Biochemist: The target's only tryptophan sits in a loop at the binding site, just ahead of a helix rich in alanine and basic residues. The protein is a DUF3489 domain-containing protein from Parasphingorhabdus, possibly just one domain of it, and the binder is an antibody Fv.

The target sequence is: MTEQTENTIKHPEKGTRAAQLVAMLKRKQGATLADILKATAWKPHTARAALTGIRKRGFEIASEKPEGKERTYRISGEGA

The starting Fv is: VH: EVQLVESGGGLVQPGGSLRLSCAASGFDIDENAMHWVRQAPGKGLEWIGEIDAELGYLNVHEKFKDRFTISVDKAKNSAYLQMNSLRAEDTAVYYCTRENVDNDGAGEFEVWGQGTLVTVSS VL: DIQLTQSPSSLSASVGDRVTITCRASESLSFFGYNLLQWYQQKPGKAPKLLIYAASNLASGVPSRFSGSGSGTDFTLTISSLQPEDFATYYCQQSYDDFTFGQGTKLEIK

The predicted pose of the binder on its target:
């Protein structure tokens, strides 16, 4: 099986900015960069760096760019 | 295939104004963060500011905020640097550059134009 | 503003040498375990070219003799075996709080 590393996720501690971001990304609708900026007051490049940091924890963040809409980031298919 | 081309540089007198253009090809400028960076002759690189048209985000360094502004024209796929009240110390090559906004970007400038020279001389 | 201080400001080296250039930040550049520090190469009359992003990631198309290391406030760019085309000026750049560049390091042929 090629997906044997799914349970290596380093879940962030509750009450941290990382936990906040993961929670936003786990919503059914995910989050746009604008959603993240509004919730965190980060600058755009800071928010992008945070997404990379979440990926380094083992989360798989999907990215979709619907025609005529903002790019949306989402964590799906996660185990518990 | 991805390219940035600056234009509009030239000789201008102190106190004058100049608008620099940055034409993008191979990508949609309004879906990216665009930056202006300058380099005075024989000197290092100096960040001026950024615009992200999709986010409606404009951030010009405090040093330039009262004299310079940045804008985007989606129809022309171009960014602009409007410079007012120019001084001799503004003499520099001006670059536009695109920040990597992909999922794993760190605020790096991955695509640069060739630069356009602005000379402010009395 | 976060200040970046490069060392040395200039150096001379021969083809084949191992070269190291350092960049010190006035504040930690660590964010979510990710160091927001980039390296660029610039040749005379040309735009800068990205070499390294996030302290240690090699940009696309950049030769493997270039590497980056460090974290927090102290960072290093290494060229493992200097080639004739590597004589240039090198800049570090931070993206933690706005964007600032180091003053540059000019690498000249000995």
């Amino acid at each position: 099986m090629t997906e044997q590393t799914e349970n290596t996720i380093k879940h962030p501690e509750k009450g941290t900015r990382a936990a906040q971001l993961v929670a936003m990304l786990k919503r059914k609708q995910g989050a746009t960069l604008a959603d993240i900026l509004k919730a965190t007051a980060w600058k755009p490049h800071t928010a992008r760096a945070a997404l990379t940091g979440i990926r380094k924890r083992g989360f798989e963040i999907a990215s979709e760019k619907p025609e005529g809409k903002e790019r949306t980031y989402r964590i799906s298919g996660e185990g518990a | 295939e991805v390219q940035l081309v600056e234009s509009g540089g030239g000789l201008v007198q102190p106190g004058g104004s100049l608008r620099l253009s940055c034409a993008a090809s191979g990508f949609d400028i309004d879906e990216n963060a665009m930056h202006w960076v300058r380099q005075a002759p024989g000197k290092g690189l100096e960040w001026i500011g950024e615009i992200d048209a999709e986010l409606g985000y404009l951030n010009v360094h405090e040093k330039f905020k009262d004299r310079f502004t940045i804008s985007v024209d989606k129809a022309k796929n171009s960014a602009y640097l409007q410079m007012n009240s120019l001084r001799a110390e503004d003499t520099a090559v001006y670059y536009c550059t695109r920040e990597n906004v992909d999922n794993d970007g760190a605020g790096e400038f991955e695509v640069w134009g060739q630069g356009t020279l602005v000379t402010v001389s009395s | 503003d976060i200040q970046l201080t490069q060392s040395p400001s200039s150096l001379s080296a021969s083809v084949g040498d191992r070269v190291t250039i350092t960049c010190r930040a006035s504040e930690s550049l660590s964010f979510f375990g990710y160091n927001l520090l980039q390296w660029y190469q610039q040749k005379p009359g040309k735009a800068p070219k990205l070499l390294i992003y996030a302290a240690s990631n090699l940009a696309s198309g950049v030769p493997s003799r270039f590497s980056g290391s460090g974290s927090g406030t102290d960072f290093t760019l290494t060229i493992s075996s200097l080639q004739p085309e590597d004589f240039a000026t090198y800049y570090c750049q931070q993206s933690y709080d706005d964007f600032t560049f180091g003053q540059g390091t000019k690498l000249e042929i000995k």

How does the Fv sit on it?

Structural biologist: Every structure and verdict here comes from computed models and their interface scores, with nothing measured. Numbering is sequential along each chain, and residues without a VH or VL label are the target's.

That tryptophan, W42, meets VL F31 and VL F32, while VL F99 rests on H45. VH D52 and VH E99 form salt bridges with R48, as VL D97 and VL D98 do with K43. CDR-H2 covers P44, and CDR-H3 reaches along the helix to R55.

Biochemist: What happens with VH E99T/VL F32Y?

Structural biologist: The pair is predicted to be deleterious, and the model cannot place the Fv with confidence. The CDR-H3 threonine lacks the charge that pairs with R48, and the CDR-L1 tyrosine brings a hydroxyl to a largely nonpolar patch around A18, W42, A50 and I54. Either could be responsible.

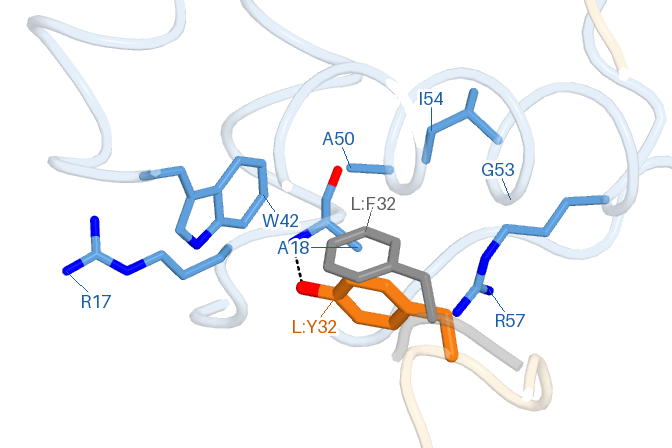
VL F32Y near A18, W42, A50 and I54, with the old side chain gray, the new one orange and target residues blue. Throughout, dashed lines are the polar contacts of just the one model drawn; the description keeps to bonds found in a majority of the models.

Biochemist: And VH N103I, in CDR-H3?

Structural biologist: It is predicted to be neutral. Asparagine hydrogen-bonds to R55, whereas isoleucine packs against L51, R55 and I61, keeping the backbone bond to T52. VH D104 also picks up a salt bridge to R55. The new contacts seem to offset the lost ones, and the parent sequence, our best so far, stays.

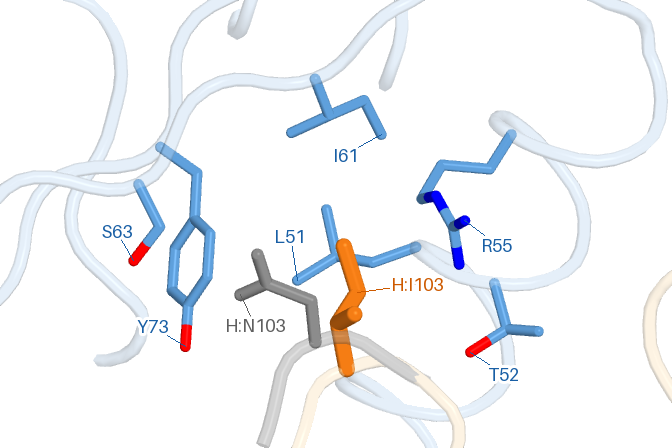
VH N103I beside L51, T52, R55 and I61.

Biochemist: What about VH Y57W/N103I?

Structural biologist: Again the modelled interface is about unchanged. The larger CDR-H2 ring keeps P44 and reaches K43, the isoleucine lies against L51, I61 and Y73, and VH V101 gains a backbone hydrogen bond to R48. The extra contacts bring no net advantage, so neither edit is kept.

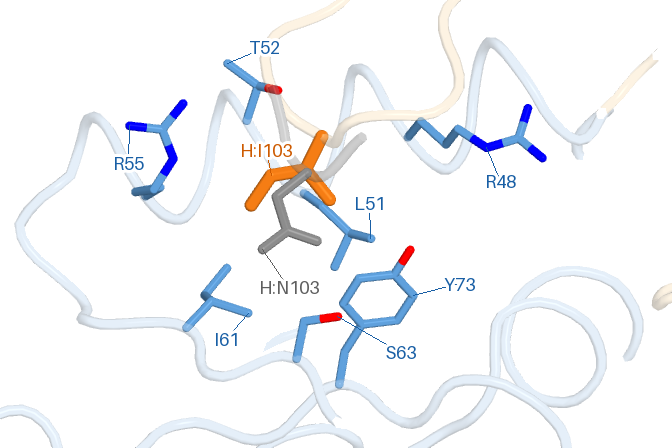
VH N103I among L51, R55, I61 and Y73.

Biochemist: How does VH A33S/G105S fare?

Structural biologist: The modelled interface improves greatly. Position 33, in CDR-H1, only grazes R48 as either residue. In CDR-H3, glycine merely brushes the helix, but serine makes a backbone hydrogen bond to T52. VL Y34 also gains a hydrogen bond to the A49 backbone and packs against G53.

Serine is less flexible than glycine and may steady the loop, though the two edits' contributions can't be separated. This mutant becomes the parent sequence.

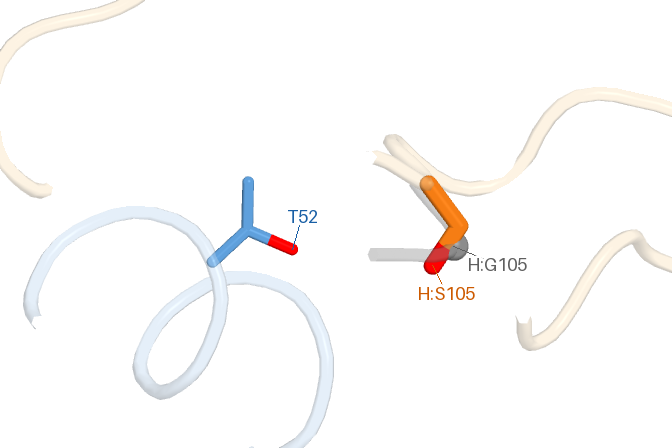
VH G105S next to T52.

Biochemist: What does VH D52I/S105G do?

Structural biologist: It is far inferior by the score. In CDR-H2, isoleucine trades the R48 salt bridge for packing on P44, and the restored glycine gives up the T52 bond. VH S33 now hydrogen-bonds to R48, but VH L55 leaves P44, VH Y57 leaves K43, and VH N103 loses a hydrogen bond to R55. With both edits removing polar contacts, neither can take the whole blame.

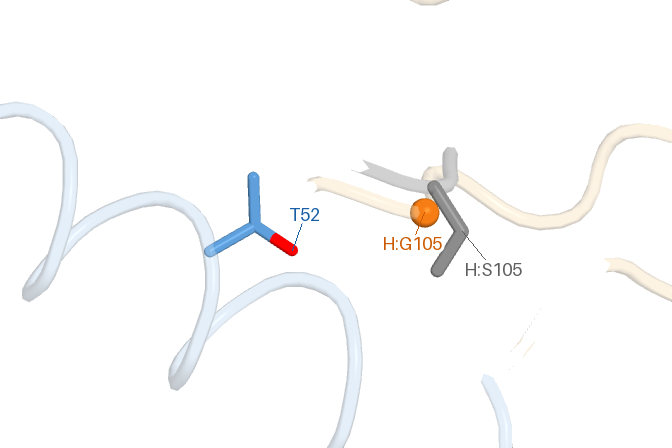
VH S105G alongside T52.

Biochemist: And VL Y34A, in CDR-L1?

Structural biologist: The modelled interface deteriorates. Tyrosine lies across A49, T52, G53 and K56 and hydrogen-bonds to the A49 backbone, while alanine hardly reaches the helix. Small target residues leave this face open, so it probably takes a large side chain to cover it.

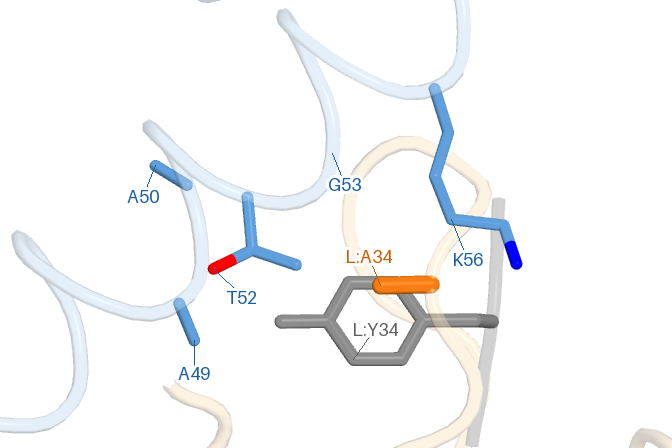
VL Y34A facing A49, T52, G53 and K56.

Biochemist: What about VH S33R/VL F32W?

Structural biologist: That is predicted to be strongly deleterious, and no reliable binding mode emerges. Arginine puts bulk and positive charge where serine skims the like-charged R48. Tryptophan may also be too large for the phenylalanine's place among A18, W42, A50 and I54. Both explanations are plausible, and this mutant can't distinguish them.

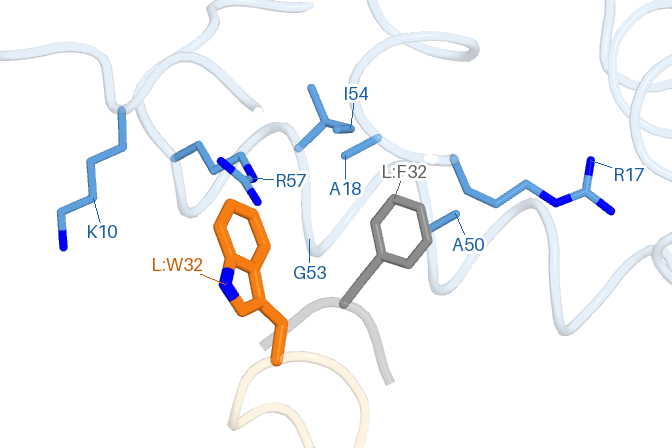
VL F32W laid onto the parent sequence's pose, near R17, A18, A50 and I54.

Biochemist: How about VL F99Y, in CDR-L3?

Structural biologist: The modelled interface deteriorates sharply, and the Fv's placement becomes uncertain. Phenylalanine packs against H45, and tyrosine adds only a hydroxyl. That group may lack room or a hydrogen-bonding partner, but there are no dependable new contacts to confirm it.

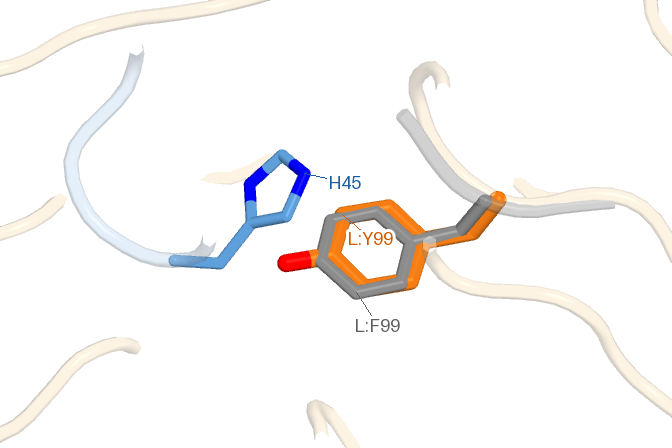
VL F99Y laid onto the parent sequence's pose, beside H45.

Biochemist: What comes of VH S105D?

Structural biologist: It is far inferior by the score, with no trustworthy pose. Serine sits close to the helix, making its backbone bond to T52. Aspartate might seem to suit a basic target, but a carboxylate is costly to take out of water, and here it may be too enclosed and poorly aligned with R48.

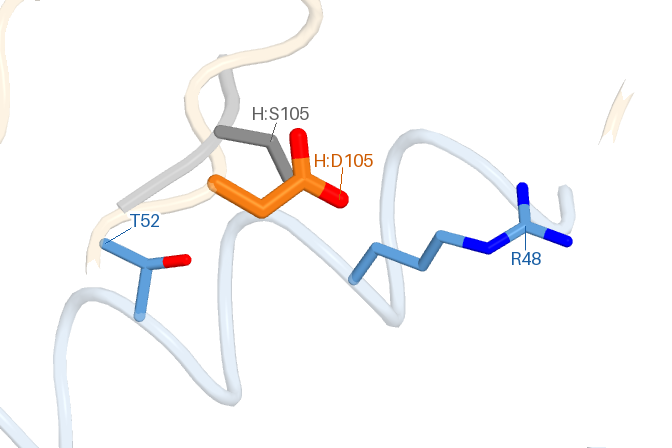
VH S105D near R48 and T52.

Biochemist: And VH S105Y/VL F32Y?

Structural biologist: This mutant is inferior by the score. VH Y105 keeps the backbone bond to T52 and packs against H45, R48 and A49. VL Y32 hydrogen-bonds to the A18 backbone but gives up the phenylalanine's packing on R17 and W42. Elsewhere, VH D104 pairs with K56 and VL D98 gains a backbone bond to H45.

Losing W42 may outweigh these gains. Both mutants carrying VL F32Y do worse, but each has another edit, so that remains a suspicion.

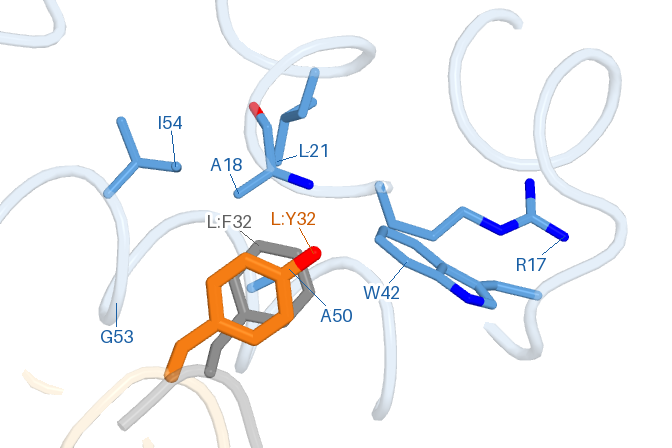
VL F32Y among R17, A18, W42, A50 and I54.

Biochemist: What does VL F32L do alone?

Structural biologist: The edit is predicted to be highly deleterious, leaving the complex without a well-defined arrangement. Leucine is hydrophobic too, but shorter and branched. It probably cannot span the patch from R17 and A18 to W42 and I54 as a flat phenyl ring does, which suggests that shape matters here.

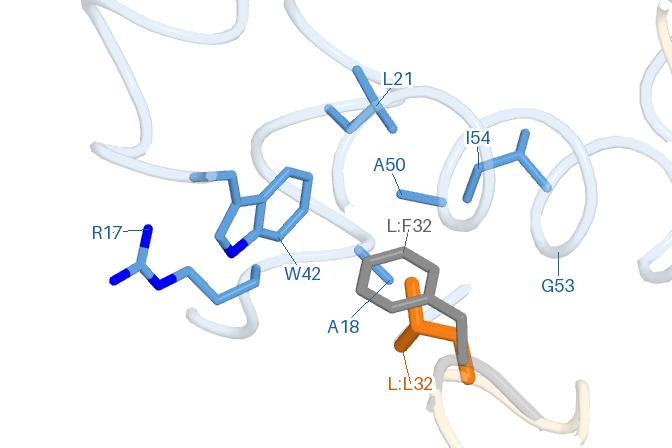
VL F32L with R17, A18, W42, A50 and I54 around it.

Biochemist: And VL D98N, in CDR-L3?

Structural biologist: The modelled interface deteriorates greatly. The salt bridge to K43 becomes an ordinary hydrogen bond, and over in CDR-L1, VL Y34 loses its contacts with A49 and G53. Since asparagine is nearly aspartate's size, the charge seems to be what matters, perhaps by holding the whole light chain in position.

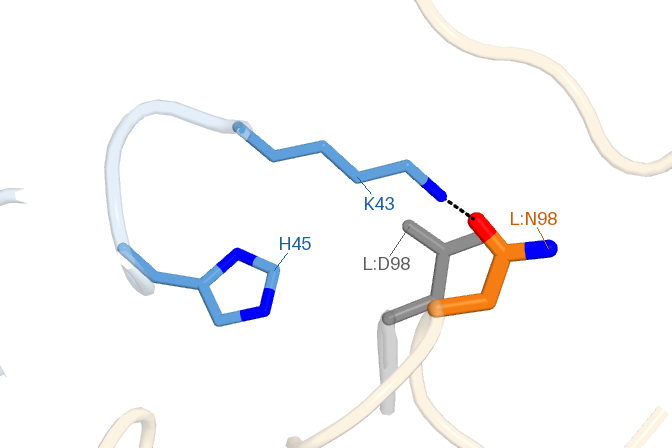
VL D98N near K43 and H45.

Biochemist: What about VH S33P/VL D98E?

Structural biologist: It is predicted to be deleterious. Glutamate keeps the charge but loses the salt bridge, only brushing K43 and H45, while proline grazes R48 as serine does. Also gone are the VH E99 bridge to R48, VH L55's packing on A34 and the VL Y34 bond to A49. The longer acid may misplace its charge, or proline may distort CDR-H1.

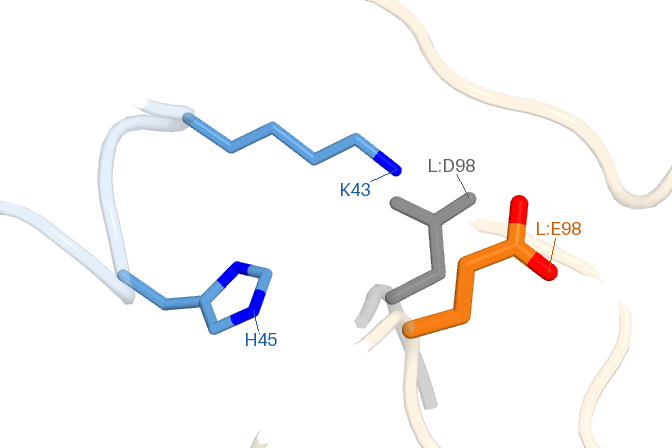
VL D98E beside K43 and H45.

Biochemist: How does VH D104T, in CDR-H3, compare?

Structural biologist: It is inferior by the score. Both residues touch T52 only lightly, so the contacts don't explain it. Aspartate may help shape the loop or offer longer-range attraction to R55 and K56, with which it pairs in other mutants.

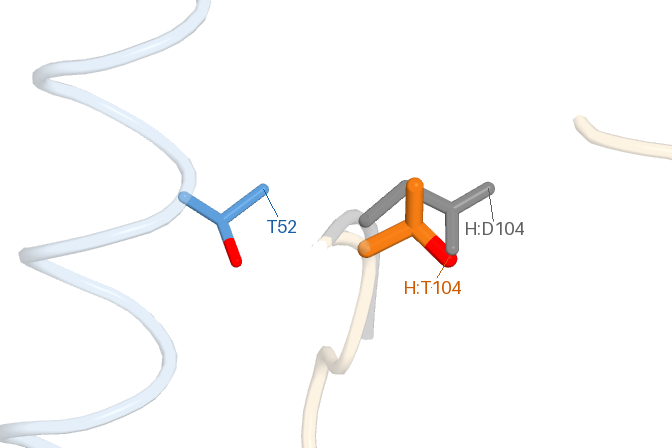
VH D104T next to T52.

Biochemist: And VL F31T, in CDR-L1?

Structural biologist: That is far inferior by the score, and the model no longer settles on a convincing pose. Phenylalanine covers W42, T46, A49 and A50. A small, polar threonine would likely leave much of that surface uncovered.

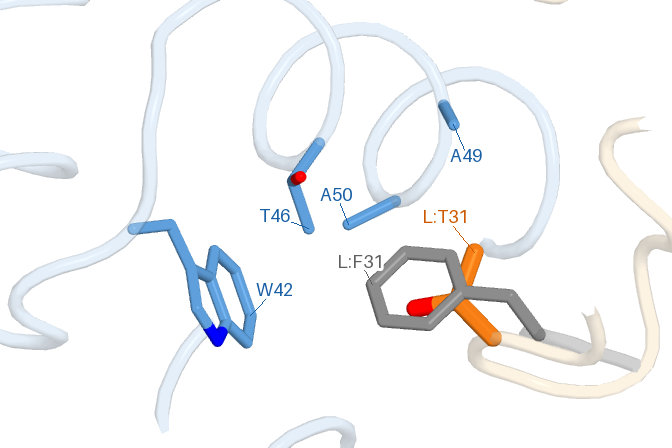
VL F31T facing W42, T46, A49 and A50.

Biochemist: What happens with VH A106L, in CDR-H3?

Structural biologist: It is predicted to be strongly beneficial. Alanine has no consistent contact, whereas leucine reaches A49 and T52. New backbone hydrogen bonds join VL G33 to K56 and VL D98 to H45, although VH L55 leaves A34, VH Y57 leaves K43, and VL Y34 loses its bond to A49.

Leucine probably fills a gap over the helix, where an alanine and a threonine methyl suit a nonpolar partner. This is the new parent sequence.

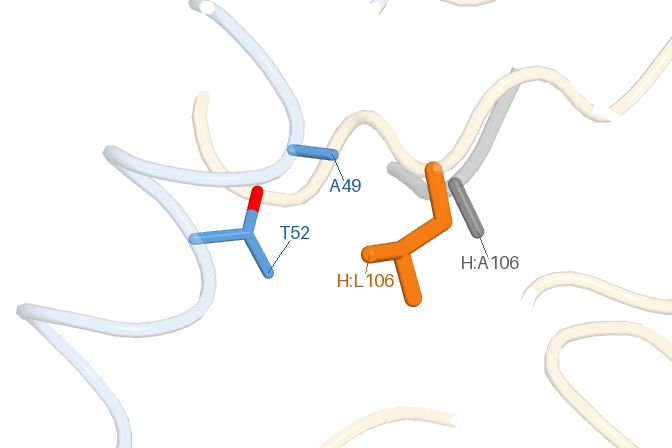
VH A106L beside A49 and T52.

Biochemist: And VH D52G?

Structural biologist: The modelled interface deteriorates. The R48 salt bridge disappears, and glycine makes no steady contact in its place. VH E54 gains a bridge to R71, which apparently does not compensate. Together with the earlier isoleucine mutant, this suggests R48 is best served by an acid here.

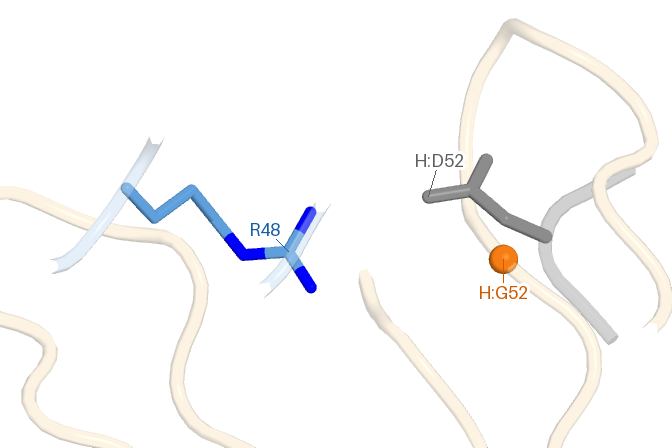
VH D52G near R48.

Biochemist: Which design comes out best overall?

Structural biologist: The one carrying VH A33S/G105S/A106L. It is far superior to the start by the score, and its interface is predicted with confidence.

Its sequence is: VH: EVQLVESGGGLVQPGGSLRLSCAASGFDIDENSMHWVRQAPGKGLEWIGEIDAELGYLNVHEKFKDRFTISVDKAKNSAYLQMNSLRAEDTAVYYCTRENVDNDSLGEFEVWGQGTLVTVSS VL: DIQLTQSPSSLSASVGDRVTITCRASESLSFFGYNLLQWYQQKPGKAPKLLIYAASNLASGVPSRFSGSGSGTDFTLTISSLQPEDFATYYCQQSYDDFTFGQGTKLEIK

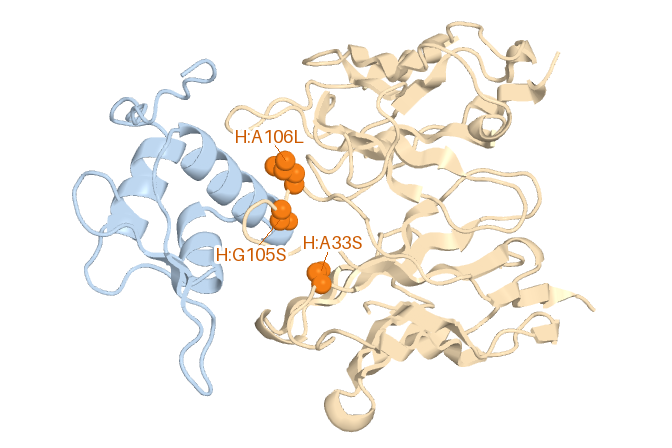
The whole final complex, with the target pale blue, the Fv pale orange and side chains that differ from the start as orange spheres.

Biochemist: So what does this target want from a binder?

Structural biologist: The predictions favor aromatic and nonpolar cover for the helix, flanked by well-placed acids. That means phenylalanines at VL 31 and 32 around W42 and A50, another at VL 99 against H45, and tyrosine at VL 34 over G53. Leucine at VH 106 covers A49 and T52. Serines at VH 33 and 105 are favored as a pair, the latter making a backbone bond to T52.

For charge, they favor aspartates at VL 98 for K43 and VH 52 for R48, plus one at VH 104 for less clear reasons. VL D97 and VH E99 support the same salt-bridge clusters, though neither is tested alone. VH 103 accepts asparagine or isoleucine, and VH 57 appears to tolerate tryptophan.

They argue against shrinking the CDR-L1 rings, adding a hydroxyl at VL 99, removing the favored acids' charge, or putting aspartate at VH 105. Even on this basic surface, an acid seems to help only where it fits.